Target, a DUF4442 domain-containing protein from Spirochaetota (possibly a single domain of it): MKITDLPYNLFLGIKESENSEYILQLDDSPKYLNHLETVHASALFSLAEATSGTFLISAFSDSSLIDNVVPVVRKVDVKYKKPSKGIVLSKATFNNIDSNEIILKLDQKGRVILDIKVELFTEDGINVFESIFTWFVQKIVKEK

Starting nanobody, numbered sequentially along the chain: EVQLVESGGGLVQAGGSLRLSCVASGITISKAFIAWYRQPPGNERDWVATIYLQVTNYADSVKGRFTVSRDNAKNTLYLQMNSLEPEDTATYYCWDRWDKIWGQGTLVTVSS

This is the structural model for those sequences.
Amino acid sequence: MKITDLPYNLFLGIKESENSEYILQLDDSPKYLNHLETVHASALFSLAEATSGTFLISAFSDSSLIDNVVPVVRKVDVKYKKPSKGIVLSKATFNNIDSNEIILKLDQKGRVILDIKVELFTEDGINVFESIFTWFVQKIVKEK
Amino acid sequence: EVQLVESGGGLVQAGGSLRLSCVASGITISKAFIAWYRQPPGNERDWVATIYLQVTNYADSVKGRFTVSRDNAKNTLYLQMNSLEPEDTATYYCWDRWDKIWGQGTLVTVSS
């Protein structure tokens, strides 16, 4: 299931970006604006969280493994850098780990902790938000 | 309706190269979670490679020899296969994870 298909993300209007350089986006809408007419911090955070979950899925090369894990966010470090208006776009990367390492740890230990860096940009490329999402991913233990 | 059509299979000598294509309709390849699988004769389908969000992953058996790429204008996924070995002989399929759609497959035969 796509992260953008989750009811909360549909309600918020978080969608895949139309620009292939980016992952997800919030459209230009007054519903996201705070009292200063810039995008709410909570809307930015919600976009970043959805982006980190979407990017985590990319680590799983075989779809059968992703259906057999429970991922949860343990900690997030956030820096709100600049006010933003208009469309907000996201990028993500792994922070000092790669997808092979993630799979290996899950196979060997049944669990892995990893960091995903998420950055948000305006359409003209200004970085308005940085974050590190710390995920805990654990294999589902099935009863006999 | 989502459709995936593979092409580019054929007979090739060991050590040779071949490029497979997977043409998509009904989805946008640049946003898709697409994988290559292969089914050796008389065996189950094995995962080969995946591309999603500019992240590519490869099975250990093909790392360094196979490369996935996209042409977004043609809505097409490619599998470049180099240094082919007889063990690479299989029908190759592309798979769309989100829509759970397989292509029809394209046969690759590697002779020694």

The site centred on the target's helical Thr54–Ala59 and the following loop through Ser63, flanked by its N-terminus and Glu16–Ile23. Every structure here was predicted, and every effect was computed from such structures rather than measured. Each variant was built on the incumbent, the best design so far, and compared with it.

The first variant was p.Asn57Glu+p.Arg97His. Asn57 (CDR2) had hydrogen-bonded to target Ser58 and Ser99; Arg97 (CDR3) had formed a salt bridge with target Asp67. The pair greatly weakened predicted affinity. No reliable pose emerged, and neither replacement could be blamed individually.

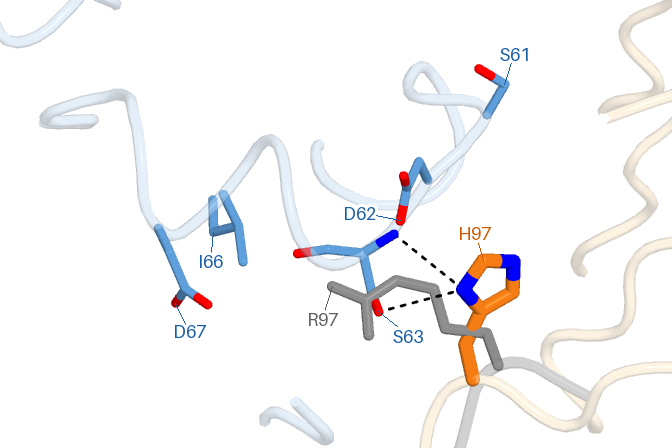
The p.Arg97His replacement near target Ser63, Ile66 and Asp67, with the old side chain gray, the new one orange and target residues blue. Dashes in these pictures mark polar contacts in a single prediction; the discussion ignores those that don't recur across predictions.

In p.Tyr52Val, the CDR2 ring lying against target Ile57 and Ser58 was replaced. The binder was then expected to bind much more loosely. The model could not place it with confidence; perhaps valine was too short to cover this helix surface.

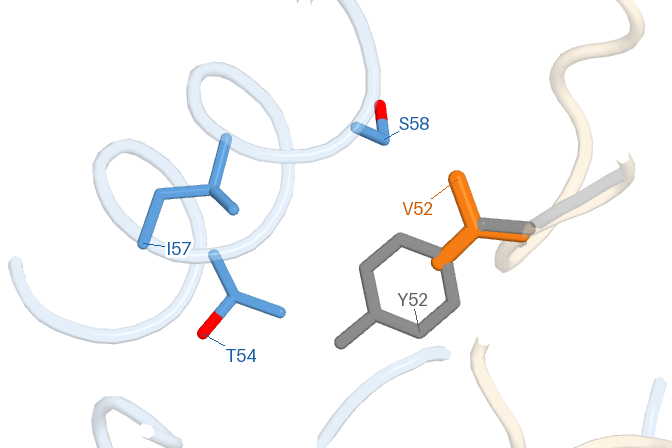
The p.Tyr52Val replacement beside target Thr54, Ile57 and Ser58.

With p.Tyr52His, the same tyrosine gave way to another ring. Modelled binding moved upward, and this became the incumbent. Histidine kept both contacts, reached target Thr54 and hydrogen-bonded to target Ser58, suggesting that a compact polar ring suited the helix.

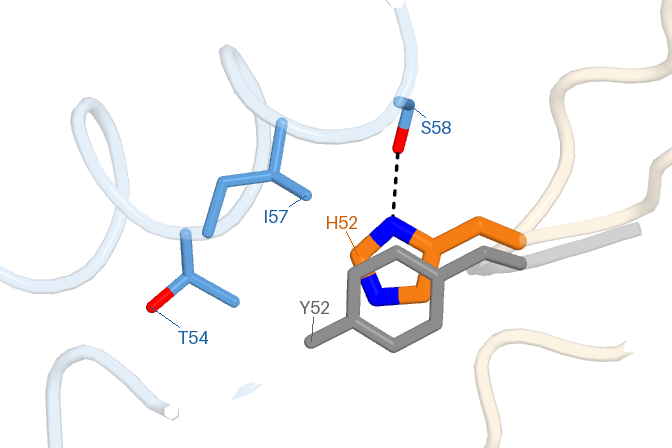
The p.Tyr52His replacement with target Thr54, Ile57 and Ser58.

The p.Trp98Glu variant removed a CDR3 indole resting on target Met1, Lys2 and Ile57. Its predicted binding was judged equivalent, and it was not retained. Glutamate hydrogen-bonded to the backbone of Met1 and Lys2, possibly offsetting the lost Ile57 contact and its proximity to the target's like-charged Asp5.

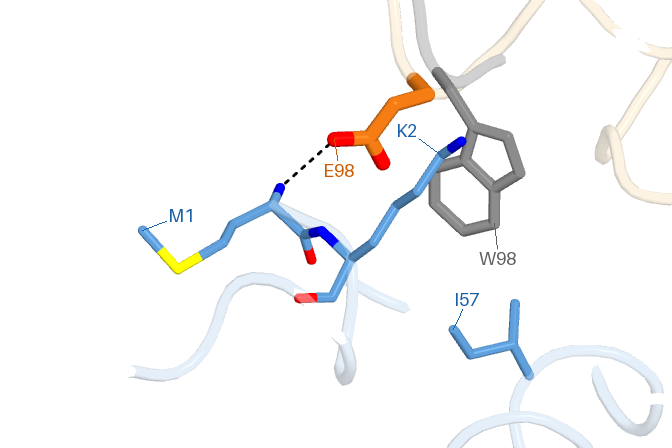
The p.Trp98Glu replacement near target Met1, Lys2 and Ile57.

In CDR1, p.Lys31Arg+p.Phe33Tyr altered a lysine bonded to the backbone of target Ser17, Asn19 and Tyr22, and a phenylalanine touching target Ile57. Together they weakened computed affinity. Tyrosine gained a bond to the target's Phe60 backbone, but arginine lost those to Asn19 and Tyr22. A poorer fit to that loop was a plausible, though unisolated, cause.

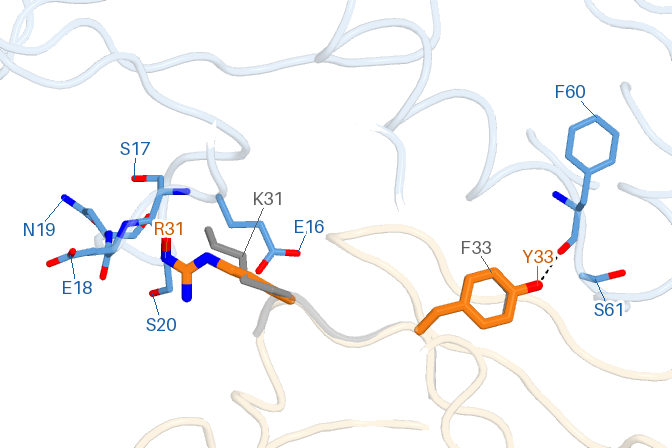
The p.Lys31Arg+p.Phe33Tyr replacements near target Glu16, Ser17, Asn19 and Phe60.

The p.Arg97Tyr replacement changed the arginine that touched target Ser63 and paired with target Asp67. The binder was predicted to bind much as before, and the incumbent stayed. Tyrosine bonded to the backbone of target Ser61 and Ser63, so the salt bridge appeared replaceable.

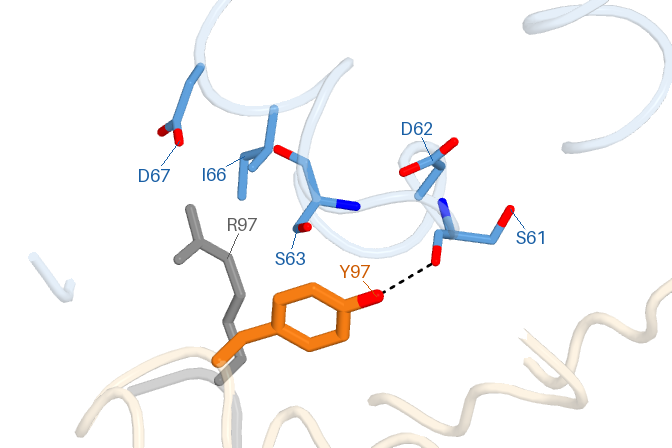
The p.Arg97Tyr replacement among target Ser61, Ser63 and Asp67.

In p.Arg97Ser, that salt-bridging arginine became a small hydroxyl-bearing residue. According to the model, binding rose sharply, giving a new incumbent. Serine hydrogen-bonded to target Asp62 and Ser63, and binder Phe33 gained contact with target Ser58 and Asp62, although binder His52 lost some helix contacts. The short polar side chain probably let the loop sit closer.

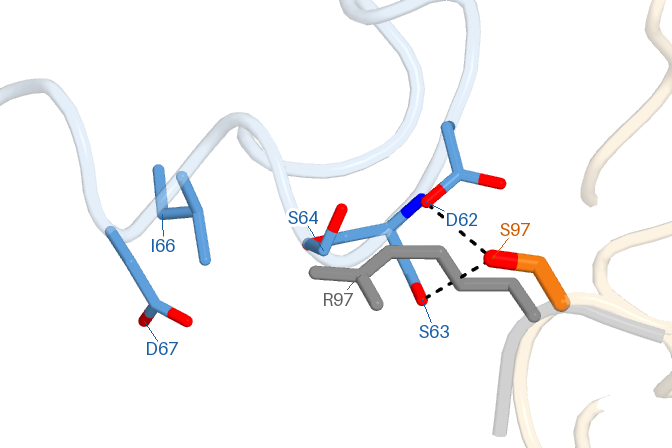
The p.Arg97Ser replacement near target Asp62, Ser63 and Asp67.

Next came p.Ser30Pro+p.Leu53Tyr. Ser30 (CDR1) had only grazed target Ser20, whereas Leu53 (CDR2) had rested on target Ile23 and Phe55. Predicted binding was judged worse. Proline met Ser20, but tyrosine lost Phe55. Either poorer hydrophobic packing or a stiffened CDR1 could have been responsible.

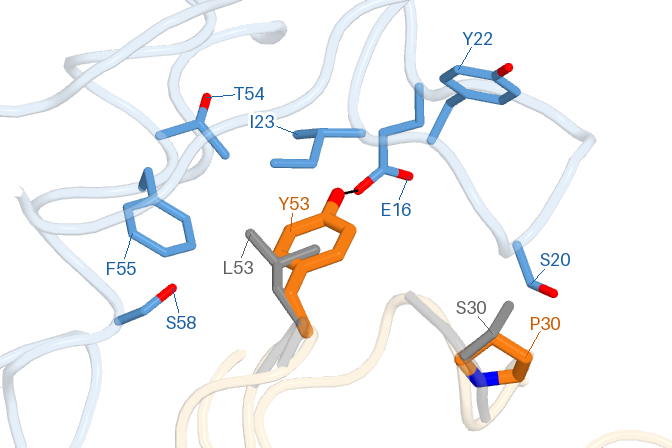
The p.Ser30Pro+p.Leu53Tyr replacements near target Ser20, Ile23 and Phe55.

In p.Ser97Lys+p.Trp98Tyr, the serine had bonded to target Asp62 and Ser63, and the tryptophan had covered target Met1, Lys2, Ile57 and Ser63. The combination severely reduced modelled affinity. Lysine made no hydrogen bonds, tyrosine kept only Met1 and Lys2, and binder Phe33 lost several contacts. A long side chain at 97 may have displaced the loop, but the replacements were not separated.

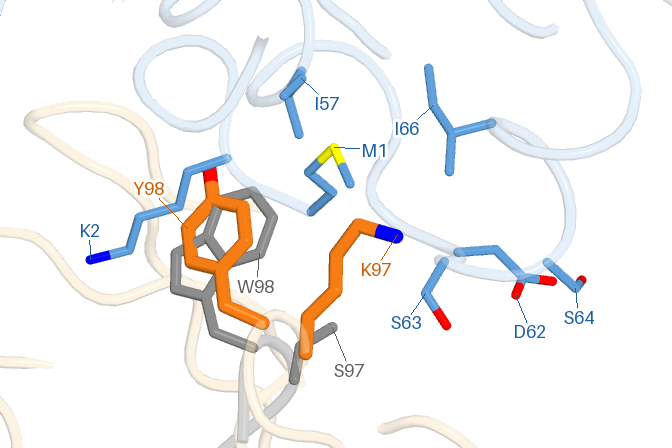
The p.Ser97Lys+p.Trp98Tyr replacements near target Met1, Lys2, Asp62 and Ser63.

The p.Val55Ala replacement shortened a CDR2 side chain nestled against target Phe55, Ser58 and Phe94. Afterwards the binder was expected to hold far more loosely. Alanine no longer reached Ser58, and neighbouring binder Gln54 lost target Phe55 and Ala92, consistent with an underfilled hydrophobic patch.

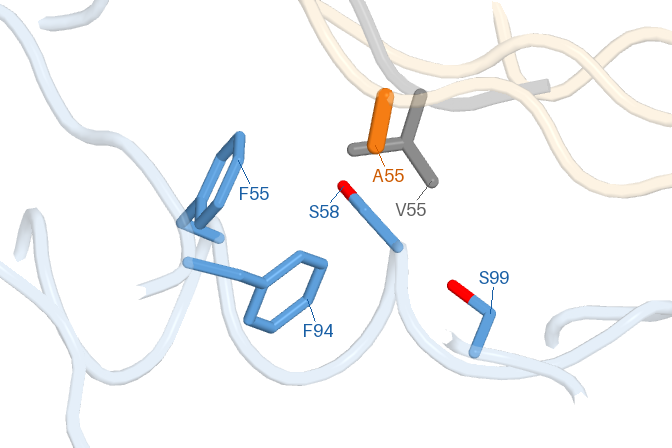
The p.Val55Ala replacement beside target Phe55, Ser58 and Phe94.

In p.Phe33His+p.Trp98Tyr, the phenylalanine had touched target Ile57, Ser58, Asp62 and Ser63, while the tryptophan had extended to the target's N-terminus. Computed binding moved upward, and both replacements entered the incumbent. His33 hydrogen-bonded to the backbone of target Ile57 and Phe60; Tyr98 held target Met1, Lys2 and Ser63. Polar backbone atoms at the helix end may have favoured histidine, though the gain belonged to the pair. Tyr98 was evidently tolerated, casting further suspicion on the earlier Lys97.

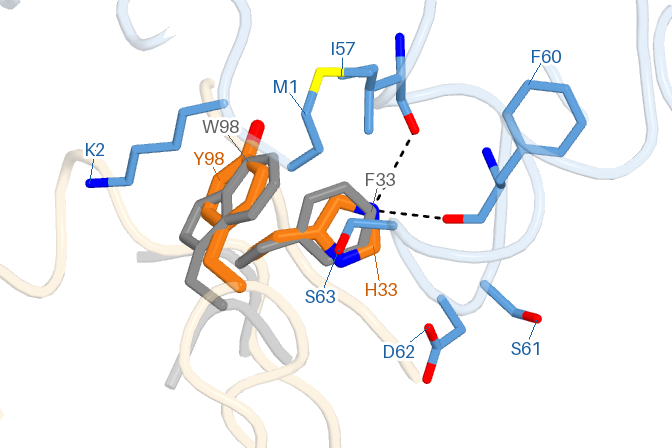
The p.Phe33His+p.Trp98Tyr replacements near target Met1, Lys2, Ile57 and Phe60.

The p.Leu53Ile variant exchanged the leucine on target Ile23 and Phe55 for its isomer. Its modelled binding was judged about equal, and leucine remained. Isoleucine kept both contacts, suggesting that either aliphatic shape could serve.

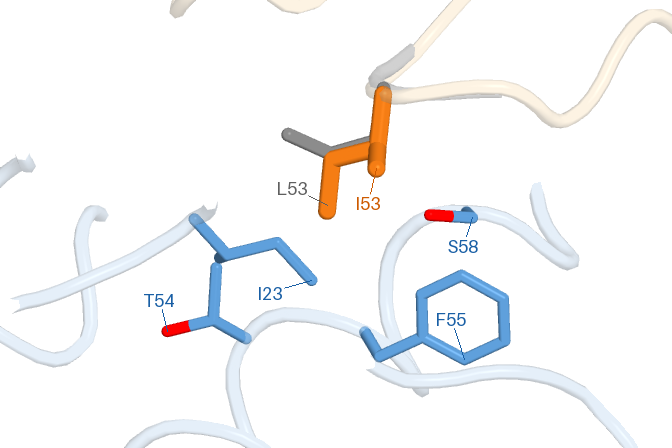
The p.Leu53Ile replacement beside target Ile23 and Phe55.

With p.Thr50Arg, CDR2 exchanged a threonine that lay against target Ser61 and bonded to its backbone. This greatly weakened predicted affinity. Arginine bonded instead to the backbone of target Ser58 and Phe60, while binder Asn57 lost its Ser58 bond and binder His52 left target Thr54. Its bulk probably disturbed these neighbours.

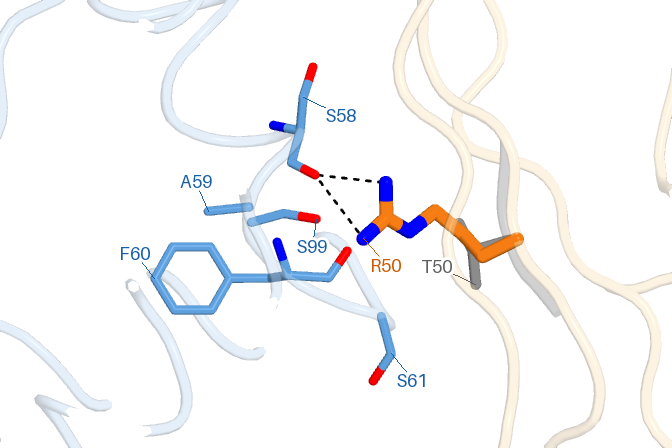
The p.Thr50Arg replacement near target Ser58, Phe60 and Ser61.

In p.Val55Leu+p.Tyr98Phe, the valine had contacted target Phe55, Ser58 and Phe94, and the tyrosine target Met1, Lys2 and Ser63. Much looser binding was predicted. Both new residues kept those partners and phenylalanine added target Ile57, so local contacts did not explain the drop. Farther away, binder Lys31 lost contacts with target Ser17 and Asn19.

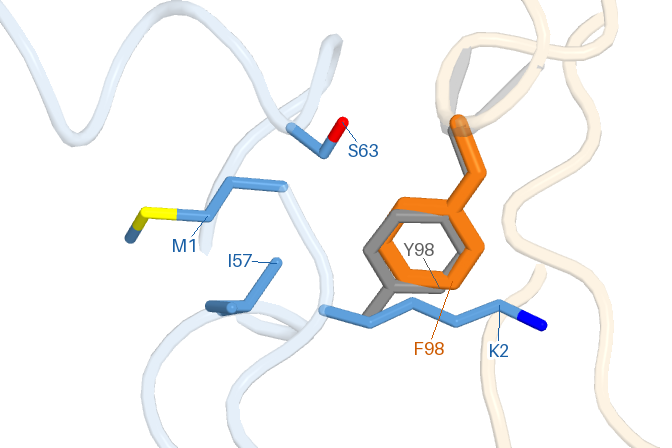
The p.Tyr98Phe replacement near target Met1, Lys2, Ile57 and Ser63.

The p.Val55Thr replacement put a hydroxyl in place of a methyl on the valine facing target Phe55, Ser58 and Phe94. Modelled binding moved downward. Threonine retained only Ser58; since its shape resembles valine's, its polarity was the likely mismatch with the aromatic rings.

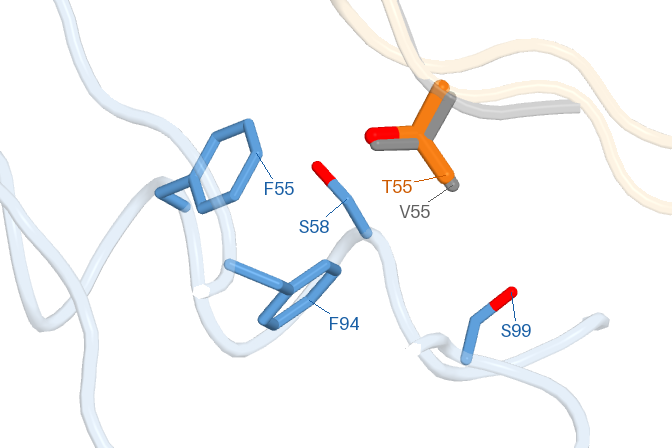
The p.Val55Thr replacement beside target Phe55, Ser58 and Phe94.

The p.Lys31Phe+p.His33Asn variant replaced CDR1 residues bonded to the target backbone, lysine at Asn19 and Tyr22 and histidine at Ile57 and Phe60. Its predicted binding was judged far worse. Without a dependable pose the cause remained uncertain, although phenylalanine's side chain cannot donate lysine's hydrogen bonds.

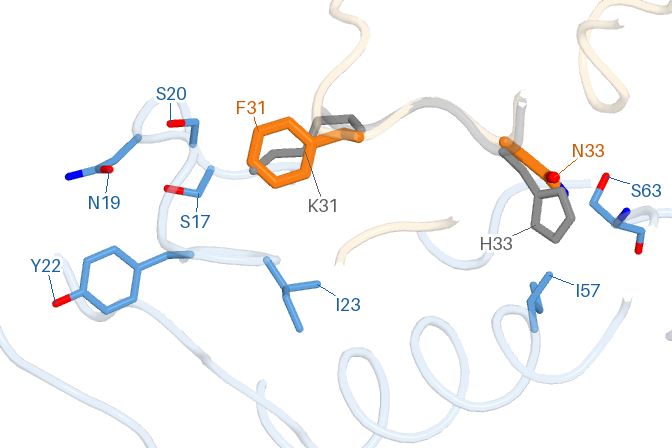
The p.Lys31Phe+p.His33Asn variant laid onto the earlier design's pose, near target Asn19, Tyr22 and Ile57.

In p.Ser97Gly, the serine touching target Asp62 and hydrogen-bonded to target Ser63 was stripped of its side chain. This sharply lowered computed affinity. Glycine scarcely met Ser63, and binder Trp95 lost its bond to Asp62. Smallness alone was apparently insufficient: the hydroxyl, or serine's more restrained backbone, probably mattered.

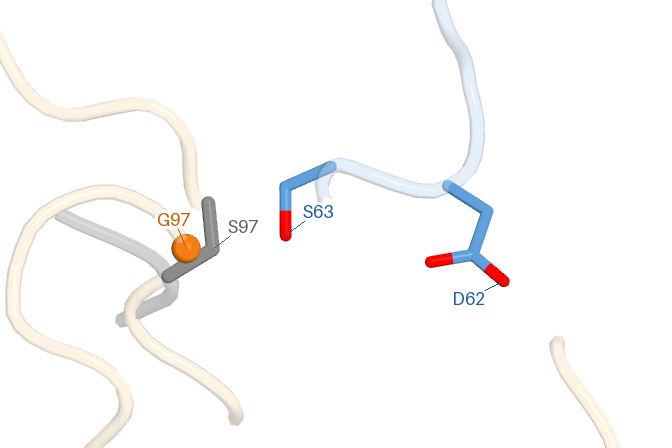
The p.Ser97Gly replacement beside target Asp62 and Ser63.

The best design overall was p.Phe33His+p.Tyr52His+p.Arg97Ser+p.Trp98Tyr, with a confidently modelled interface and predicted binding far above the starting nanobody's.

Its sequence: EVQLVESGGGLVQAGGSLRLSCVASGITISKAHIAWYRQPPGNERDWVATIHLQVTNYADSVKGRFTVSRDNAKNTLYLQMNSLEPEDTATYYCWDSYDKIWGQGTLVTVSS

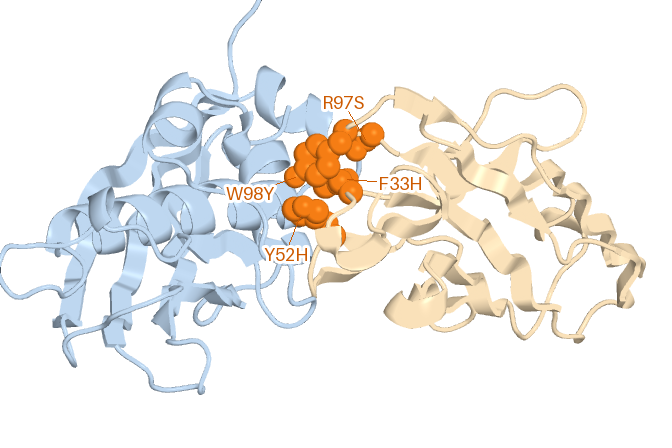
The final complex, with the target pale blue, the binder pale orange and side chains differing from the start as orange spheres.

The predictions favoured compact polar side chains along the target's Thr54–Ser63 stretch: binder His52 at Ser58, Ser97 at Asp62 and Ser63, Thr50 at Ser61, and His33, adopted alongside Tyr98, at the Ile57 and Phe60 backbone. The target's hydrophobic patch of Ile23, Phe55 and Phe94 was best served by valine at binder position 55 and leucine or isoleucine at 53. Binder Lys31 and Asn57 supplied hydrogen bonds worth preserving, although they were changed only in pairs. Position 98, facing the target's N-terminus, was more permissive, accepting glutamate or tyrosine in the backgrounds described.

The predictions argued against arginine at binder position 50, valine at 52, alanine or threonine at 55 and glycine at 97; lysine at 97 and leucine at 55 were suspect only from paired variants. Overall, they favoured a close fit with well-placed hydrogen bonds over added bulk or a salt bridge to target Asp67.